The target is the lysozyme inhibitor LprI N-terminal domain-containing protein from Nitrosomonas, or possibly one domain of it.

Target sequence: MIRKILSAGLILFALSASAAENEQAVQQHKAYSDAQVLGRCAGFLSFMSQLYAAQNQLIQAKDAALKSNSWRIATMGALLAADWRSENLASTADSIYEGAITSWRARLESADPDLSFSLNQESKFCLSHNQSQEIYREFLKRIANQTQN

The binder, an 85-residue helical minibinder, starts as: MSDFWKQLFELLEKIAKSGNYEEARKEIRKFIKKLKEQEEIYEERIEESERRRRRREREDDEDEIEDEIELLTVEELIEILELLL

Modelled complex:
Amino acid sequence: MIRKILSAGLILFALSASAAENEQAVQQHKAYSDAQVLGRCAGFLSFMSQLYAAQNQLIQAKDAALKSNSWRIATMGALLAADWRSENLASTADSIYEGAITSWRARLESADPDLSFSLNQESKFCLSHNQSQEIYREFLKRIANQTQN
Amino acid sequence: MSDFWKQLFELLEKIAKSGNYEEARKEIRKFIKKLKEQEEIYEERIEESERRRRRREREDDEDEIEDEIELLTVEELIEILELLL
């Protein structure tokens, strides 16, 4: 209800400080959840790049690696937007990314018969979050504006 | 390459948490210089690989693609760092 009022136009700013704090906390929690998705997908794309390279599919390997880079940057953007001070954000970004790679590599090494299906499902999952990846990469421009002042 | 990502993320976190922009700019310029040196190295490796391919000499496709990926990655990191200056 309060969000609809805020997005609907020029409205008297009668919102309580408590309502503003709740909305900020919701946005920060969402950003942290988004970082988990973005880092998972960055790791998946890095794994796919390695898999394509091993199969001599060089164009696809390069494309996956570049996409992985973009999602990795977006992961850090989301962690910065979440602004959870008790956490080492650089280490968190790395842990999510490496964890996803390790998980997919383990499935490959186990000769999981469902691997191909799971890779396809993960690809669809990550594609559905592409707009989120673009949004959090853009967040870095806001940081740049602050450093120039 | 893993070291560069960690350096970037640690620098971004430091800027966001401390707000010490003058020290951050100094570190960013130093990091950009280091990355530009790496960019030249990868460019030279790629040119050498292309010469080997022209001569039909032994070719490791995985090594060539790795150098191309690292070059593009370094270029992207430089672009991000320049936004912060």

The site is mostly helical, combining the target's hydrophobic I73, M76 and L140 with polar N69, charged K62 and R137, and a loop around E87. All structures and outcomes here are computed predictions, and real binding may differ. Each mutant is compared with the parent sequence, the best design so far.

## Mutant 1

Q: How do L to H at position 12 and E to D at position 13 rate as modifications?

A: Very harmful to predicted binding. In the parent, binder L12 grazes target M76, L80 and L140, while binder E13 hydrogen-bonds to the backbone of target L89 and A90. The mutant has no reliable pose. Histidine's polarity or aspartate's shorter reach could be responsible.

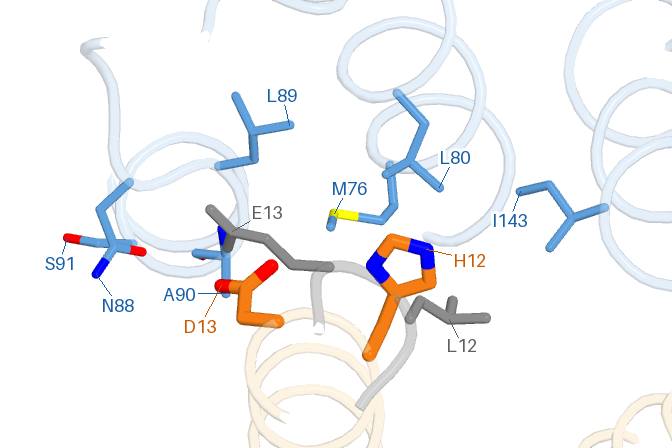
L to H at 12 and E to D at 13, overlaid on the parent's pose near target M76, L80, L89 and A90, with old side chains gray, new ones orange and target residues blue. Dashes in these pictures mark polar contacts in a single prediction; the text goes by what most predictions agree on, which may be fewer bonds.

## Mutant 2

Q: What do E to K at position 13 and L to Q at position 72 do to affinity?

A: They lower predicted affinity sharply. Binder K13 gives up glutamate's hold on target N88, L89 and A90 and bonds to the S86 backbone instead. Binder Q72 meets target L66 as leucine does, but is more polar. Either edit could carry the cost.

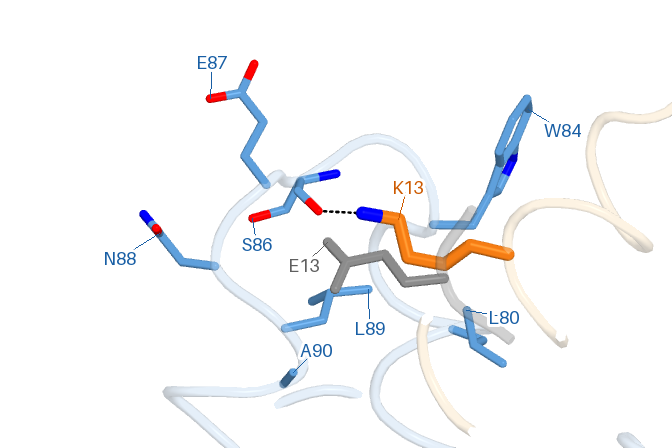
E to K at 13, with target S86, N88, L89 and A90.

## Mutant 3

Q: How does F to L at position 9 compare with the parent sequence?

A: It probably underperforms by far. Binder F9 lies against target R72, M76, A90 and A93. Leucine keeps M76 and A90 and adds L89, but loses R72 and A93. The broad aromatic ring seems to fill this patch as a smaller, branched side chain cannot.

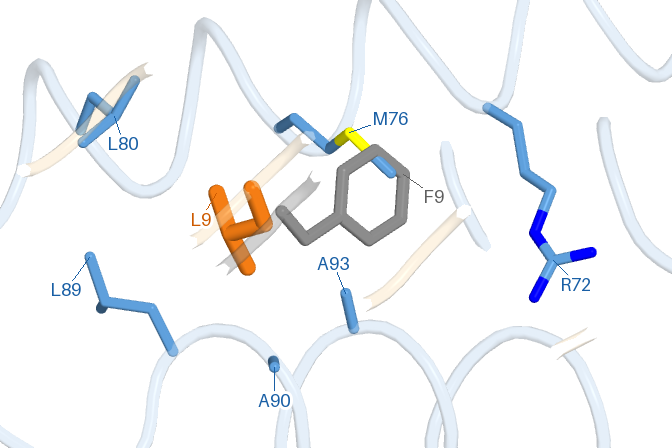
F to L at 9, with target R72, M76, A90 and A93.

## Mutant 4

Q: How would you rate Y to W at position 21 with E to I at position 68?

A: Harmful, most likely. Binder W21 rests on target T147 just as tyrosine does. Binder I68 cannot form glutamate's salt bridge to target K62 and only brushes it. The lost charge pair is a plausible cause, though neither edit is tested alone.

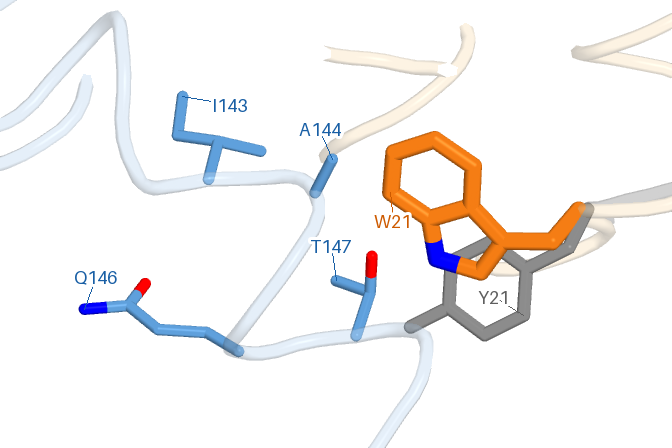
Y to W at 21, with target A144, Q146 and T147.

## Mutant 5

Q: What happens to affinity with E to K at position 13 and I to K at position 69?

A: It is predicted to fall steeply, and no dependable pose emerges. The parent's I69 packs against target K62 and A65, so lysine there could bring like charges together. Binder position 13 also reverses its charge, leaving the blame unassigned.

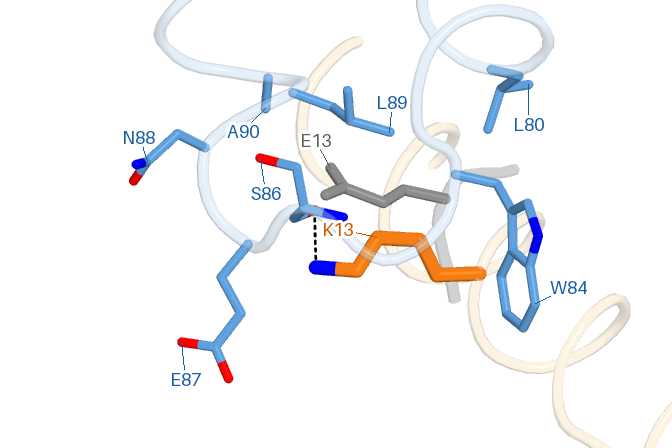
E to K at 13, with target S86, N88, L89 and A90.

## Mutant 6

Q: How does E to S at position 76 fare against the parent sequence?

A: It probably outperforms it, and becomes the new parent. Binder E76 touches target I73 and forms a salt bridge with R137. Serine instead nestles against target N69 and hydrogen-bonds to it. Binder L12, I80 and L83 gain packing on target M76, L140 and K141, respectively. A small polar residue may let the helices seat better, outweighing the lost bridge.

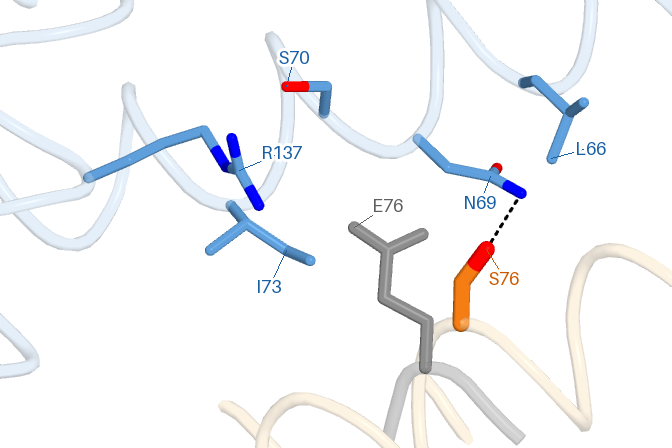
E to S at 76, with target N69, I73 and R137.

## Mutant 7

Q: How do Y to H at position 21 and E to W at position 68 rate?

A: Neutral, most likely, so the parent stays. Binder H21 keeps the contact with target T147. Binder W68 loses the salt bridge to target K62 and the contact with L58, but still lies against K62. The bridge thus looks dispensable, perhaps when a large ring can cover lysine's hydrocarbon stem.

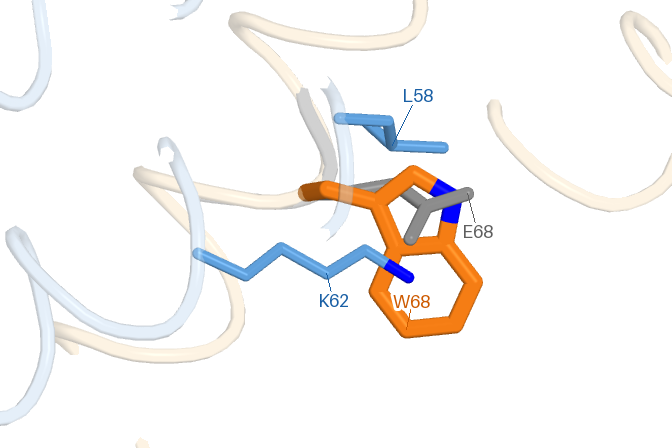
E to W at 68, with target L58 and K62.

## Mutant 8

Q: What do L to Q at position 12 and L to V at position 83 do to affinity?

A: They greatly reduce predicted affinity, and the binder docks differently. Binder position 12 leaves target M76 to hydrogen-bond with the backbone of E87, A90 and S91. Binder position 83 moves from target K141 to L80, I143 and A144. These new contacts apparently fail to compensate, and neither edit can be singled out.

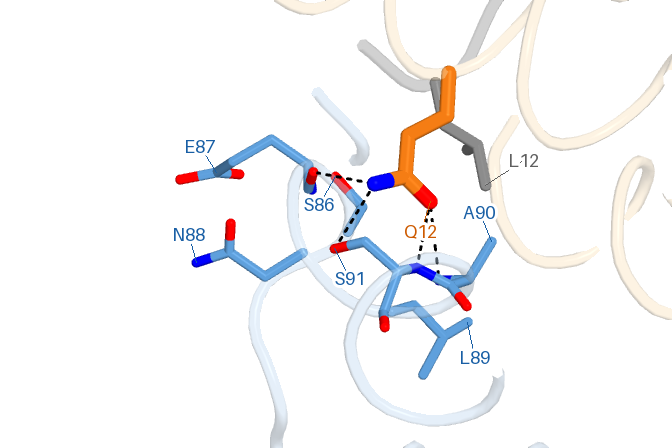
L to Q at 12, with the old binder overlaid on the new pose near target E87, A90 and S91.

## Mutant 9

Q: How does I to M at position 80 measure up to the parent sequence?

A: It probably matches it and is not kept. Both binder side chains pack against target I73 and L140, although binder L12 slips off target M76. This greasy patch seems to accept either hydrophobic shape.

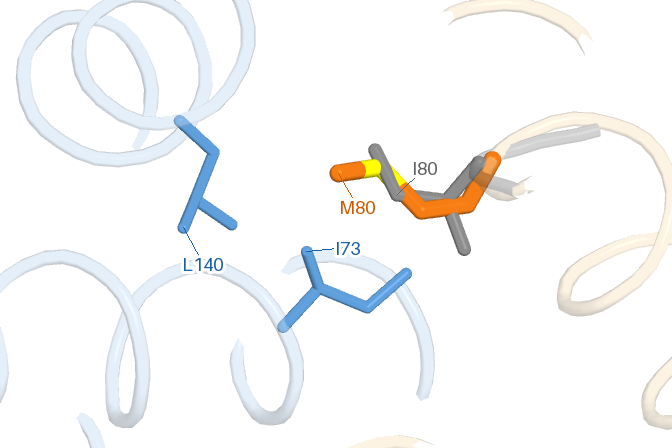
I to M at 80, with target I73 and L140.

## Mutant 10

Q: How would you rate E to F at position 13?

A: Most likely neutral, leaving the parent in place. Binder F13 cannot make glutamate's hydrogen bonds to the backbone of target L89 and A90, but rests on L80, S86 and L89. Binder W5 and L8 also gain contact with target M76. Hydrophobic packing may offset the lost bonds.

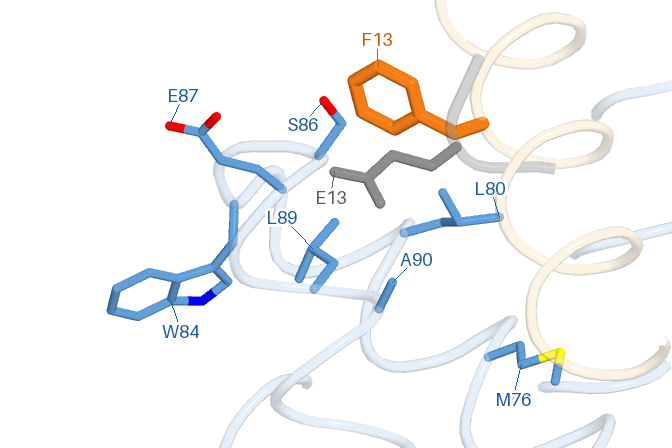
E to F at 13, with target L80, S86, L89 and A90.

## Mutant 11

Q: What does E to D at position 10 do to affinity?

A: Predicted affinity is about unchanged, and the edit is dropped. Either binder residue only skims target A90, so shortening the side chain while keeping its charge presumably matters little.

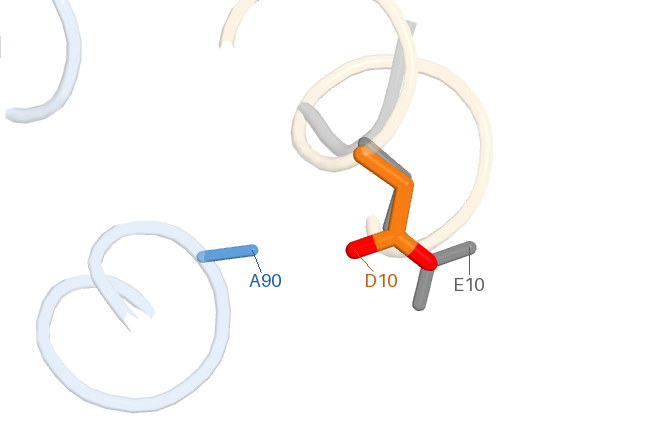
E to D at 10, with target A90.

## Mutant 12

Q: How does a mutant with I to L at position 65 and L to I at position 84 compare with the parent sequence?

A: It probably does better, and both edits carry forward. Binder L65 keeps isoleucine's contacts with target A53 and L58 and trades N56 for K62. Binder position 84 goes from packing on target A144 to lightly touching L140, A144 and T147. Altered branching may improve the fit, but the contacts do not reveal which edit helps.

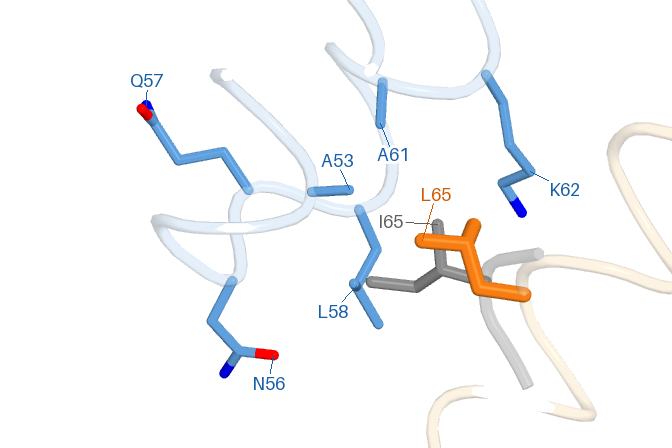
I to L at 65, with target A53, N56, L58 and K62.

## Mutant 13

Q: How does L to V at position 12 rate?

A: Harmful, most likely, so leucine stays. Binder L12 only grazes target M76, L80 and L140, whereas valine packs on M76, so the contacts do not explain the decline. Leucine may support the binder's own fold, as valine is smaller and less suited to helices.

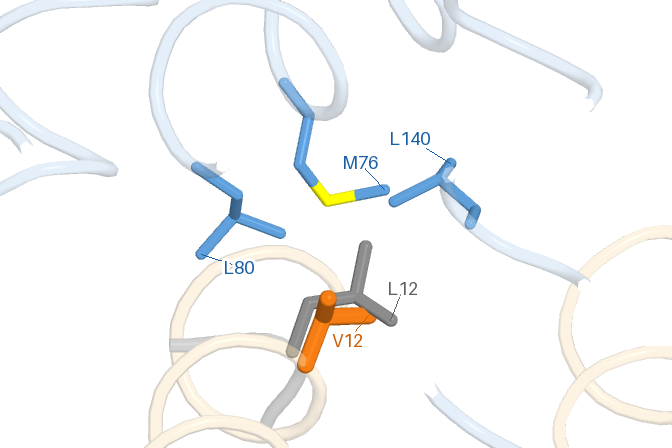
L to V at 12, with target M76, L80 and L140.

## Mutant 14

Q: What does E to Q at position 13 do to affinity?

A: It leaves predicted affinity about the same and is not adopted. Binder Q13 trades bonds to the backbone of target L89 and A90 for bonds to that of W84 and S86, and touches L80. The loop seems to offer alternative partners, making negative charge unnecessary.

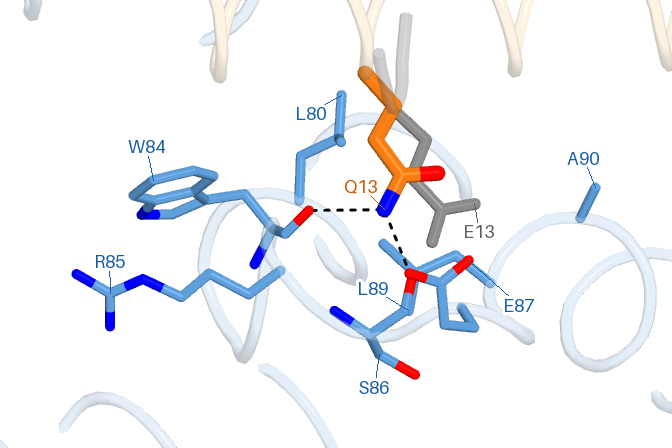
E to Q at 13, with target L80, W84, S86, L89 and A90.

## Mutant 15

Q: How do I to L at position 69 and T to R at position 73 fare against the parent sequence?

A: They probably fall far short, with no trustworthy pose. In the parent, binder I69 sits on target A65, and binder T73 hydrogen-bonds to target N69. Bulky arginine may not fit where threonine does, though the leucine could also contribute.

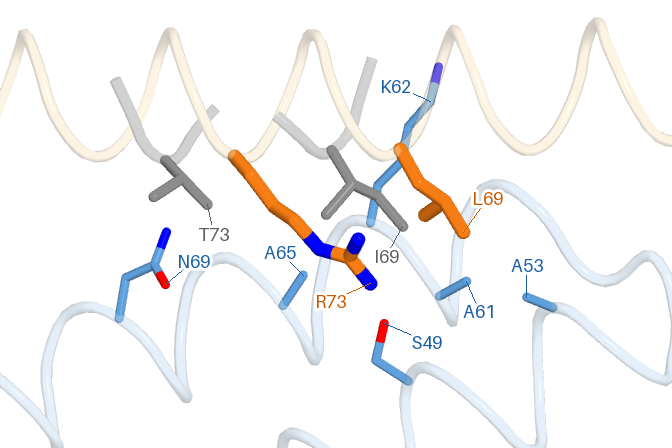
I to L at 69 and T to R at 73, with target K62, A65 and N69.

## Mutant 16

Q: How would you rate K to D at position 6 with E to Q at position 13?

A: Neutral, most likely, and the parent stands. Binder K6 has no lasting target contact, while aspartate sits near the like-charged target D94. Binder Q13 again bonds to the backbone of target W84 and S86. Since that edit alone is neutral, any repulsion appears minor.

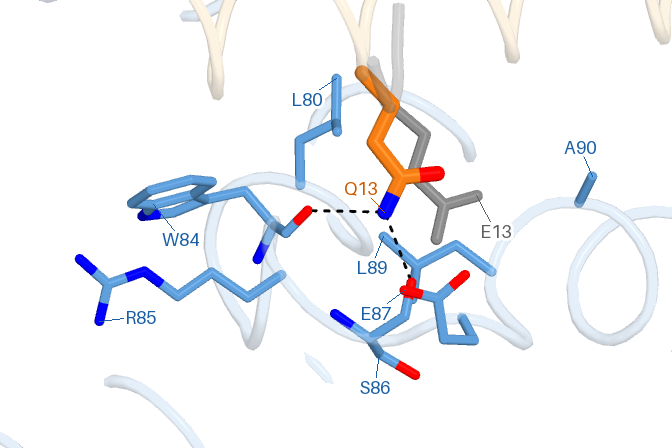
E to Q at 13, with target L80, W84 and S86.

## What the target wants

The best design is mutant 12, carrying E to S at position 76, I to L at position 65 and L to I at position 84. It is predicted to bind far better than the start, with a confidently modelled interface.

Final sequence: MSDFWKQLFELLEKIAKSGNYEEARKEIRKFIKKLKEQEEIYEERIEESERRRRRREREDDEDELEDEIELLTVESLIEILELIL

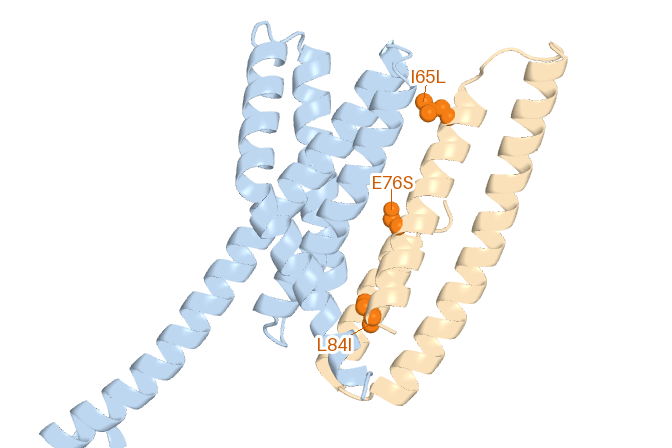
The final complex, with the target pale blue, the binder pale orange and side chains that differ from the start as orange spheres.

On the binder's first helix, the predictions favor aromatic F9 against target R72, M76, A90 and A93, and leucine at position 12. Binder W5 packs nearby but is untested. Binder position 13 accepts glutamate, glutamine or phenylalanine, while positions 6 and 10 tolerate aspartate.

On the third helix, they favor small polar residues facing target N69: S76, alongside the retained T73. Hydrophobic side chains flank these, with binder L65 (paired with I84) on target A53 and L58, binder I69 on target A65, and isoleucine or methionine at binder position 80 on target I73 and L140.

The predictions argue against leucine at binder position 9 and valine at 12. Also suspect, though tested only in pairs, are histidine or glutamine at 12, lysine or aspartate at 13, isoleucine at 68, lysine at 69 and arginine at 73.